Researcher: Which surface of the target, the bacterial CRISPR-associated endoribonuclease Cas2, does this 69-residue minibinder cover?

Target sequence: MRRSWHCKAQQLVDLLVAYDIADTQGSGAKRLRAVHDLCCGYGTRVQFSVFECRLTPARYATLTSELEAIIDTTRDCVHIYHFGRPLPECKTVLGTPSRRDVGDTWIL

Starting binder: QSFIEELLDYQAKNNYDEKAIERGSNTVLRQFKGDKDELIRSTEKVIKSQKDEKIRRIGEKMLEFFRRQ

In silico complex, binder last:
């Protein structure tokens, strides 16, 4: 990812965001919902807890800051994978693609 | 639009409070892993060129955070 010395126009980076929220039947239920809703504003859900995003470095910094404000850093986990090429060039989809409905999450 | 400009525009649009601005500033500082002085200079440059008072105020809070680190 390019950083501060690049005050020039930013380029988009393809990302995969995968999260695992603890205690989803208790205190984690609200956190899981909040993470899902946040990620819907940044990208497309491709699996239950996996989003594909295409973001500028500034949007990436914002996403990570907002995720840290939601998750319990001692119990929850978020992996973010950065791709040097567009995601369609780096993935294979087998079977039926997952639903891509915004808000179509039955976390409960 | 530069990194700092986009960041400040987003925070202004979403009405970030001071706590959220500080979290965002800390994230930026960690991700830069480099020259804090360059980050400060870039932020000063953006603040100086901004006409929107809300954006300037957020930028000034961010700058204050960077400087005390």
């Amino acid at each position: 990812m390019r950083r501060s010395w690049h005050c020039k126009a930013q380029q988009l980076v393809d990302l995969l965001v995968a999260y695992d929220i603890a205690d989803t039947q208790g205190s984690g239920a609200k956190r899981l919902r909040a993470v899902h809703d946040l990620c819907c504003g940044y990208g497309t859900r491709v699996q239950f807890s996996v989003f594909e995003c295409r973001l500028t470095p500034a949007r990436y910094a914002t996403l990570t800051s907002e995720l840290e404000a939601i998750i319990d850093t001692t119990r929850d986990c978020v992996h973010i994978y950065h791709f040097g090429r567009p995601l369609p060039e780096c993935k294979t989809v087998l079977g039926t693609p997952s639903r891509r409905d915004v808000g179509d999450t039955w976390i409960l | 639009q530069s990194f700092i400009e986009e960041l400040l525009d987003y925070q202004a649009k979403n009405n970030y409070d001071e706590k959220a601005i500080e979290r965002g500033s800390n994230t930026v500082l960690r991700q830069f892993k480099g020259d804090k002085d360059e980050l400060i200079r870039s932020t000063e440059k953006v603040i100086k060129s901004q006409k929107d008072e809300k954006i300037r105020r957020i930028g000034e809070k961010m700058l204050e955070f960077f400087r005390r680190q």

Modeller: Mainly the target helix running from Pro57 to Ala69, plus a patch near the N-terminus. The binder's first helix sets Phe3 against target Pro57 and Ala58, while its second lays Thr27 and Gln31 around target Ala61. Every structure and outcome here is a computed prediction, with no binding measurements behind it.

Researcher: What does the binder substitution K33P do in the first round?

Modeller: Predicted affinity is essentially unchanged. Lys33, in a loop, has no lasting target contact, and proline only grazes target Arg2. The starting design remains the parent sequence, against which the next round is judged.

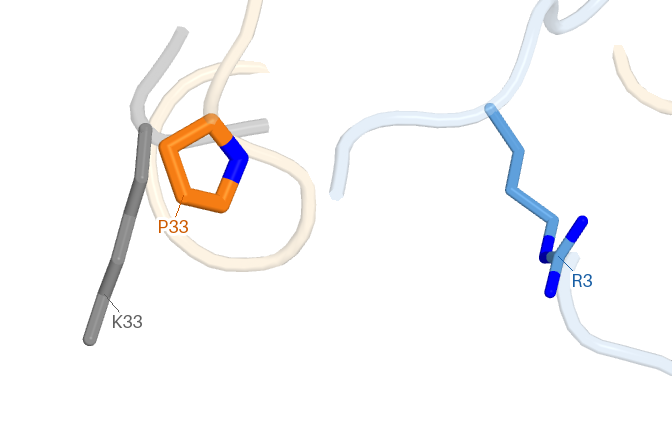
K33P beside target Arg3, with the old side chain gray, the new one orange and target residues blue. Dashes in these pictures mark polar contacts in a single prediction; some don't hold up in repeat predictions, and the text doesn't count them.

Researcher: And E18D+E38D?

Modeller: Predicted affinity rises, and both are carried forward. Binder position 18, in helix 2, stays off the interface. In helix 3, Glu38 only brushed target Ser4 and Trp5, whereas Asp38 forms a salt bridge with Arg2 and a backbone hydrogen bond to His6. The shorter acid may fit better, though neither substitution is tested alone.

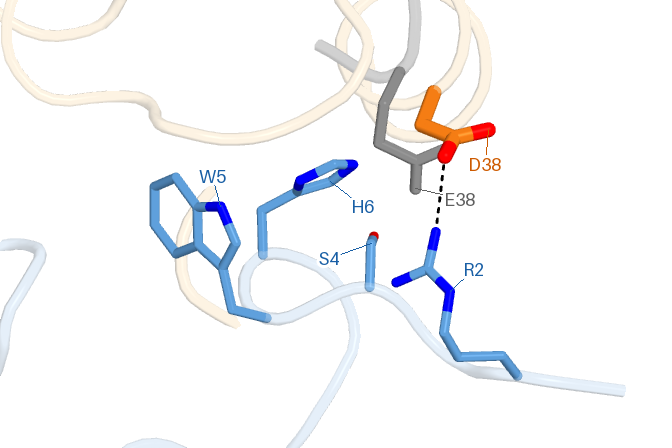
E38D with target Arg2, Ser4, Trp5 and His6.

Researcher: What about L39F, next door?

Modeller: It is predicted to bind more weakly. The ring packs on target His6, which leucine hardly reached, but binder Asp38 loses its salt bridge and Ser42 its hydrogen bond to His6. The extra bulk may displace these neighbours, so Leu39 stays.

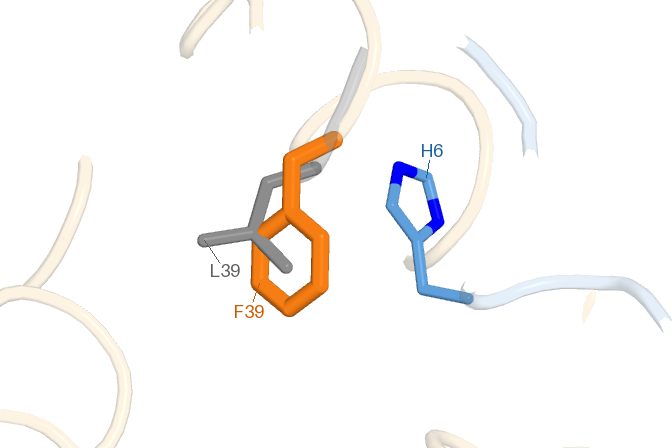
L39F beside target His6.

Researcher: How does F3Y+I4N fare?

Modeller: Predicted affinity falls sharply, and no reliable pose emerges. In the parent sequence, binder Phe3 nestles among target Trp5, Gln10, Pro57, Ala58 and Ala61, while Ile4 has no steady target contact. A hydroxyl may suit that largely nonpolar site poorly, or asparagine may destabilize helix 1.

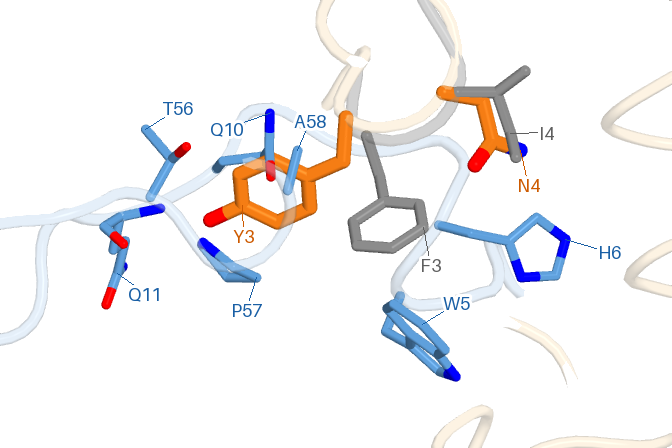
F3Y+I4N laid onto the earlier pose, near target Trp5, Gln10, Pro57 and Ala58.

Researcher: What happens with Y10E+Q31N?

Modeller: The pair is predicted to bind far more weakly. Binder Tyr10, in helix 1, hydrogen-bonds to target Tyr42 and Glu66 and rests on Arg59 and Thr62. Glutamate keeps only glancing contacts and brings negative charge toward Glu66. In helix 2, the shorter Asn31 gives up glutamine's hold on target Tyr60, Ala61 and Thr64. Either loss could matter.

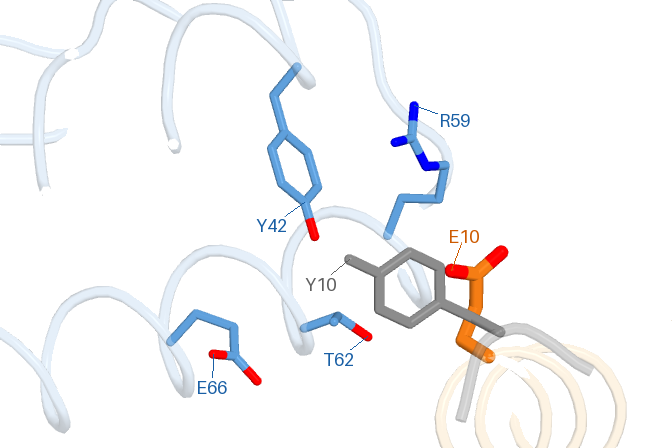
Y10E with target Tyr42, Arg59, Thr62 and Glu66.

Researcher: And F3L+E6N, both in helix 1?

Modeller: Predicted affinity falls steeply, with no dependable pose. Leucine is nonpolar but lacks the broad ring of Phe3. Asparagine is shorter than Glu6 and uncharged, so it may miss the hydrogen bonds to target Gln10 and Thr56. Their effects cannot be separated.

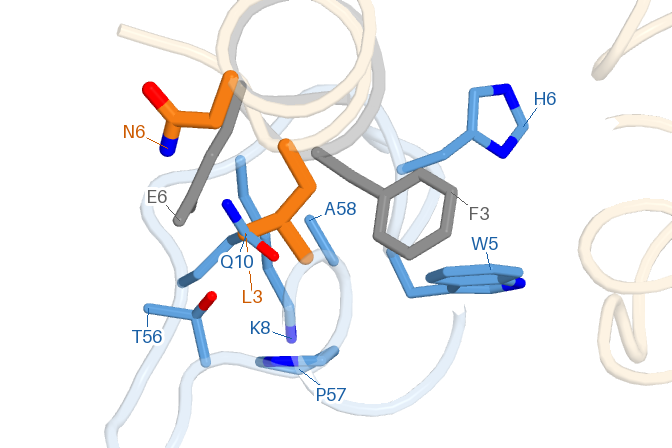
F3L+E6N laid onto the earlier pose, near target Trp5, Gln10, Thr56 and Pro57.

Researcher: What does S42T do in helix 3?

Modeller: Predicted affinity holds about level. Threonine retains a hydroxyl and, like serine, hydrogen-bonds to and packs against target His6. The added methyl seems to be tolerated, but the parent sequence keeps Ser42.

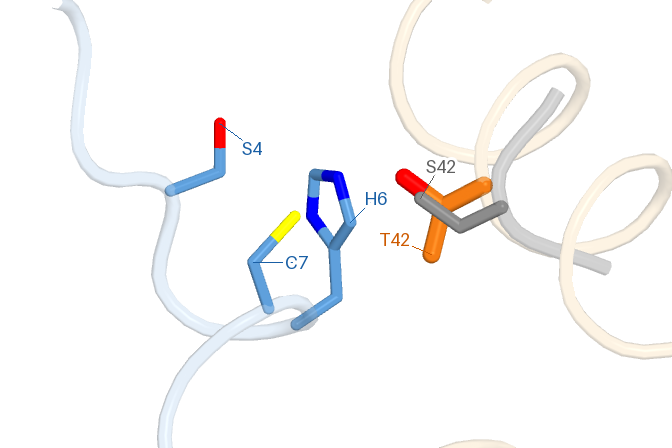
S42T with target Ser4, His6 and Cys7.

Researcher: What about F3D?

Modeller: It is predicted to bind much more weakly. Aspartate still touches target Trp5 and Pro57 and hydrogen-bonds to Gln10 and the His6 backbone, but no longer covers Ala58 or Ala61. This single substitution suggests that polar bonds cannot repay the loss of the ring and the cost of partly burying a charge.

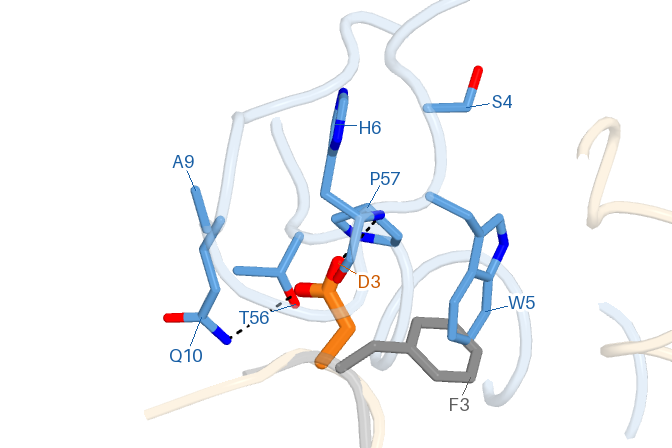
F3D with target Trp5, His6, Gln10 and Pro57.

Researcher: And F32Y, in the loop after helix 2?

Modeller: Predicted affinity barely moves, so Phe32 stays. Either ring packs on target Trp5. The salt bridge from binder Asp38 to target Arg2 disappears, which suggests that it is not essential.

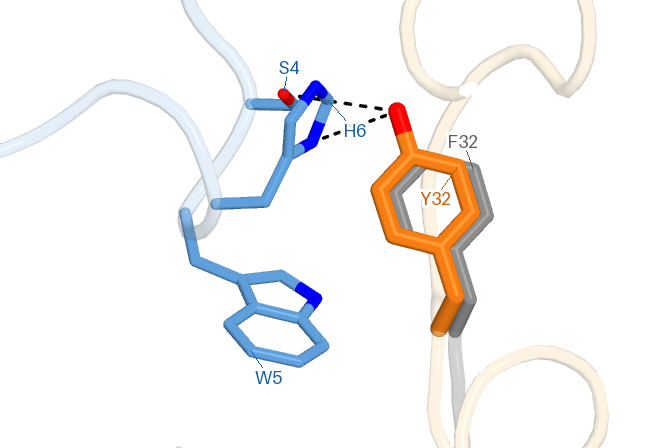
F32Y with target Ser4, Trp5 and His6.

Researcher: How does L7M+D38W compare?

Modeller: Predicted affinity falls. In helix 1, Met7 packs on target Ala58, which leucine only skimmed. Trp38 leans on target His6 but forfeits aspartate's polar bonds, and binder Gln31 and Ser42 lose hydrogen bonds too. The new packing apparently fails to compensate, and both are dropped.

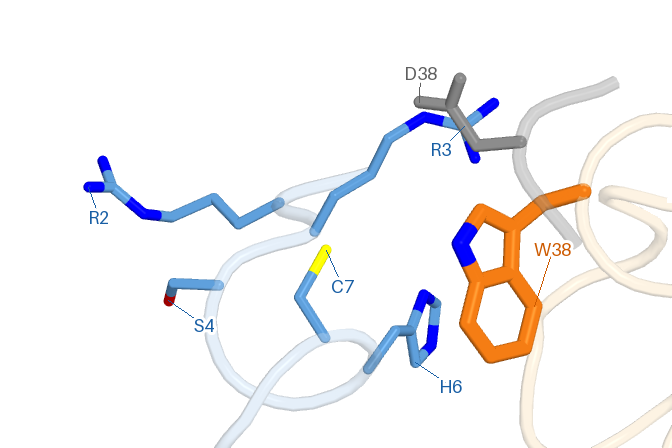
D38W with target Arg2, Ser4 and His6.

Researcher: What about S2Q, near the binder's N-terminus?

Modeller: This variant is predicted to bind far more weakly, and its placement becomes uncertain. Ser2 hydrogen-bonds to target Gln10 through its backbone, which glutamine could also do, so the contacts do not explain the drop. Serine often caps the start of a helix, and that role may be lost.

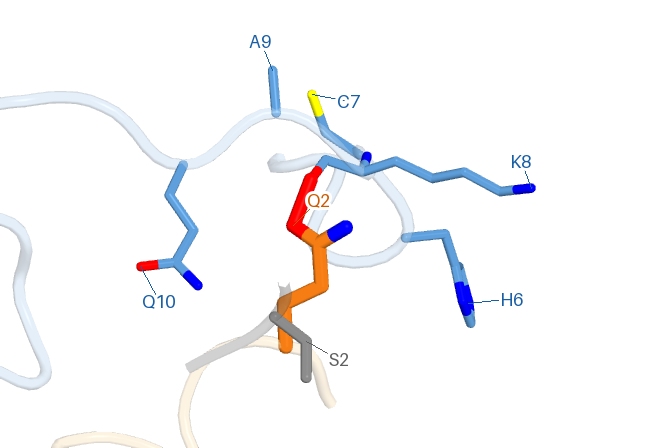
S2Q with target Cys7, Ala9 and Gln10.

Researcher: And F3Y+E6H?

Modeller: A large fall in predicted affinity follows, again without a trustworthy pose. Tyrosine adds a hydroxyl to the ring that lies on target Pro57, while histidine replaces the acid bonded to target Gln10 and Thr56. Both variants containing Tyr3 fare badly, but each carries another substitution.

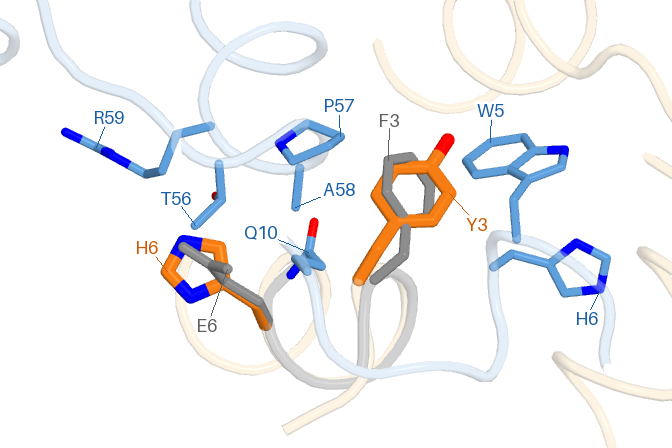
F3Y+E6H laid onto the earlier pose, near target Gln10, Thr56, Pro57 and Ala58.

Researcher: What does K33I do?

Modeller: It is predicted to bind more weakly. Isoleucine just brushes target Arg2 and Trp5, where lysine had no steady contact, and the Asp38 salt bridge goes. Since F32Y loses that bridge harmlessly and proline is tolerated here, the cause is unclear.

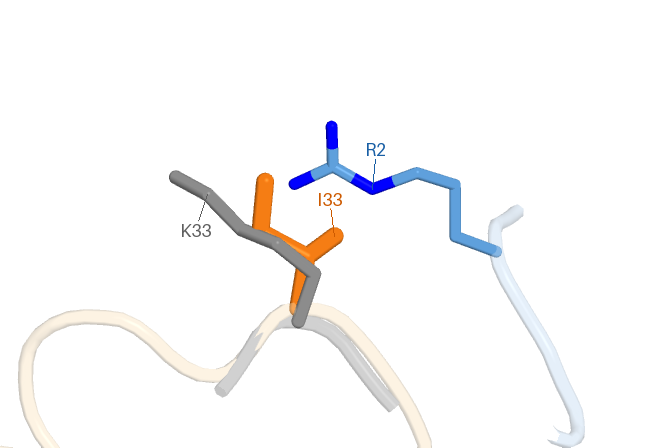
K33I beside target Arg2.

Researcher: How about N14R+D35Y?

Modeller: Predicted affinity rises, and both enter the parent sequence. Binder position 14, in helix 1, has no steady target contact either way. Neither did Asp35, but Tyr35 extends from its loop to pack on target Arg2, Arg3, Trp5 and Lys8 and hydrogen-bond to the Arg3 backbone. An aromatic ring suits tryptophan and the long stems of basic residues. That makes Tyr35 the likelier contributor, though it is not isolated, and contacts also shift around binder Phe3 and Gln31.

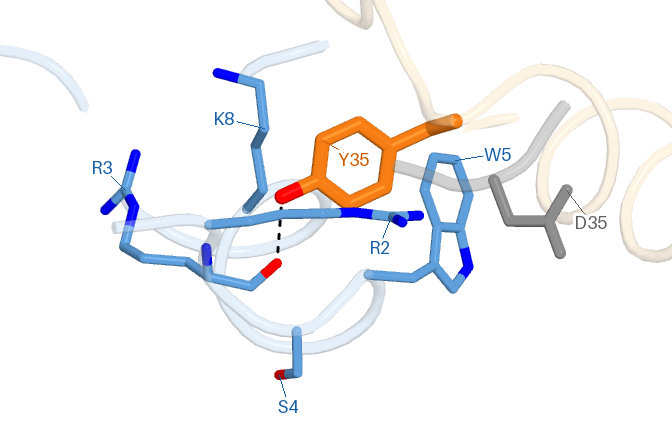
D35Y with target Arg2, Arg3, Trp5 and Lys8, the old binder laid onto the new pose.

Researcher: And F65I, in helix 4?

Modeller: It is predicted to bind more tightly and is kept. Neither side chain has a steady target contact, yet the backbones of binder Gly24 and Gln31 gain hydrogen bonds to target Ser65 and Lys8, respectively. The effect is presumably indirect, perhaps through the packing of the binder's own helices.

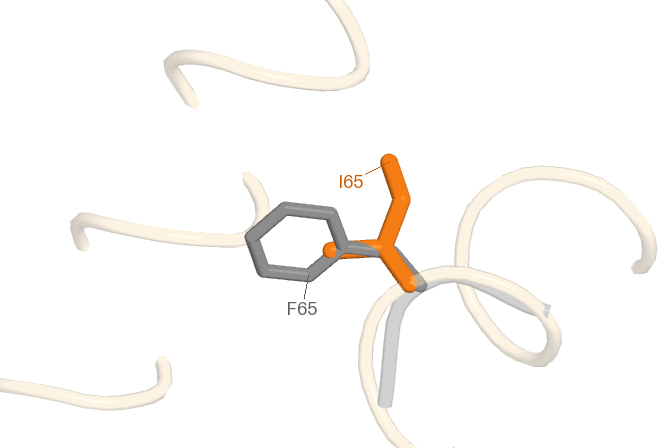
F65I, with no target residue close enough to be drawn.

Researcher: What happens with E6K+R30H?

Modeller: Predicted affinity falls a long way, and the pose shifts. Lys6 reverses the charge, loses the hydrogen bond to target Thr56 and scarcely meets Ala58. His30, in helix 2, lacks arginine's reach and dependable charge, and the salt bridge to target Glu68 vanishes. Binder Tyr10 also leaves target Thr62 and Glu66. Either substitution could be responsible.

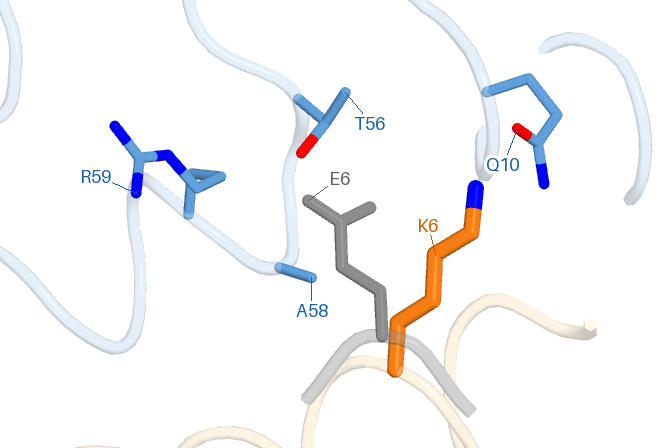
E6K with target Gln10, Thr56, Ala58 and Arg59.

Researcher: And L7V+D38F?

Modeller: The pair is predicted to bind much more weakly, with no convincing pose. Leu7 lightly touches target Ala58 and Thr62, and Asp38 now rests against target Trp5. Valine is shorter and less favorable in a helix, while phenylalanine may crowd Trp5. Both aromatic variants at position 38 lose ground, but both also alter Leu7.

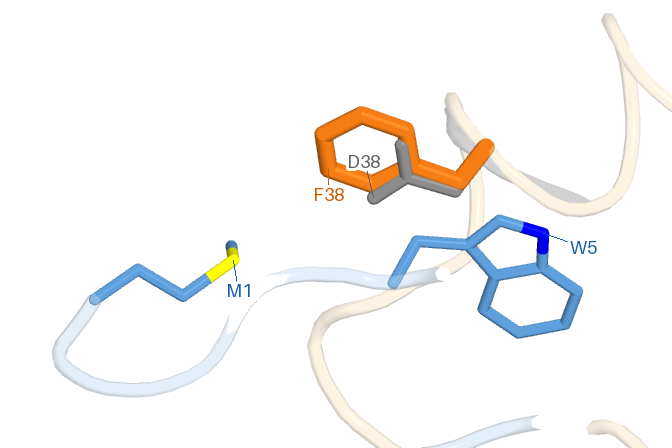
D38F with target Met1 and Trp5.

Researcher: What does G24L do in helix 2?

Modeller: Predicted affinity rises, so Leu24 joins the parent sequence. Glycine offered only a backbone hydrogen bond to target Ser65. Leucine keeps it and packs on target Ala61, Thr62 and Ser65, whose small side chains leave room. It probably fills a gap and may steady the helix. Binder Phe3 and Leu7 also gain packing, although Thr27 and Gln31 give up some hydrogen bonding.

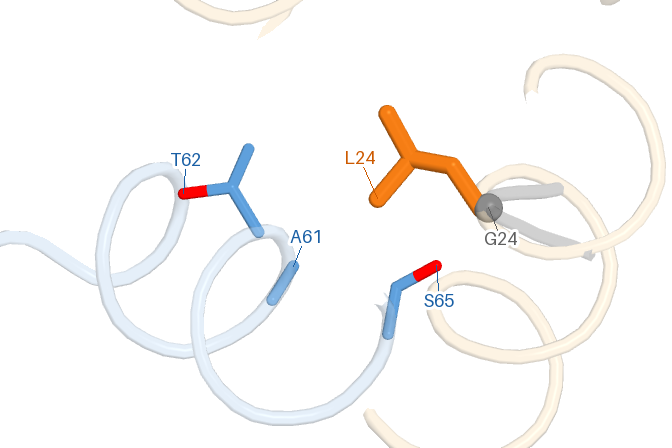
G24L with target Ala61, Thr62 and Ser65.

Researcher: And F3S+Y16R?

Modeller: Predicted affinity falls sharply. Ser3 packs on target Ala9 and hydrogen-bonds to its backbone, but abandons Trp5, Pro57 and Ala58. In the binder's loop, Arg16 trades tyrosine's hydrogen bond and packing with target Glu66 for a salt bridge, while Tyr10 loses its hold on that residue. The result is consistent with F3D, though Arg16 may contribute.

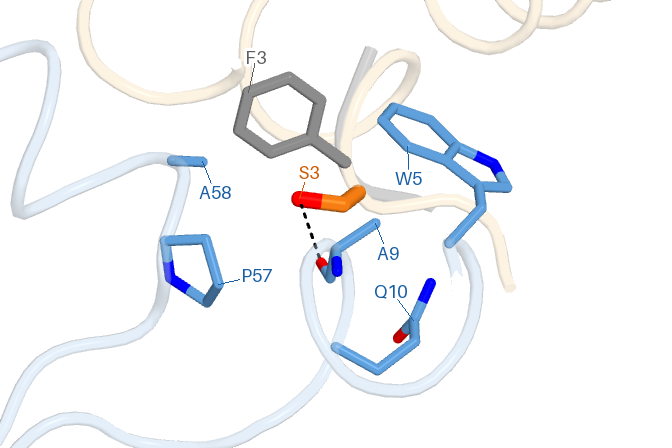
F3S with target Trp5, Ala9, Pro57 and Ala58.

Researcher: Which design is best overall?

Modeller: The one carrying N14R+E18D+G24L+D35Y+E38D+F65I. It is predicted to bind far more tightly than the starting design, with a confidently modelled interface.

Final binder: QSFIEELLDYQAKRNYDDKAIERLSNTVLRQFKGYKDDLIRSTEKVIKSQKDEKIRRIGEKMLEIFRRQ

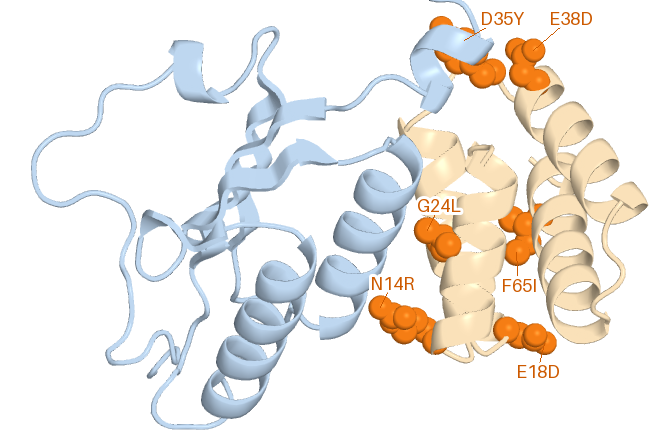
The whole final complex, target pale blue and binder pale orange, with side chains that differ from the start as orange spheres.

Researcher: What does this target want from a binder?

Modeller: The predictions favor nonpolar cover over the target's small helical residues: a phenylalanine at binder position 3 against Pro57 and Ala58, and a leucine at 24 over Ala61, Thr62 and Ser65. At the target's N-terminal patch they favor aromatic rings, with binder Phe32 and Tyr35 against Trp5 and Lys8, and the compact Asp38 nearby.

Polar groups with enough reach complete the interface. Binder Glu6 meets target Thr56, Tyr10 and Tyr16 meet Glu66, Arg30 meets Glu68, and Gln31 lies along Tyr60 and Ala61. The case for keeping these rests on paired substitutions.

The predictions argue against replacing Phe3, especially with an acid, against glutamine at position 2 or isoleucine at 33, and against bulky rings at 39 and possibly 38. New hydrogen bonds or salt bridges do not appear to make up for lost aromatic packing on this surface.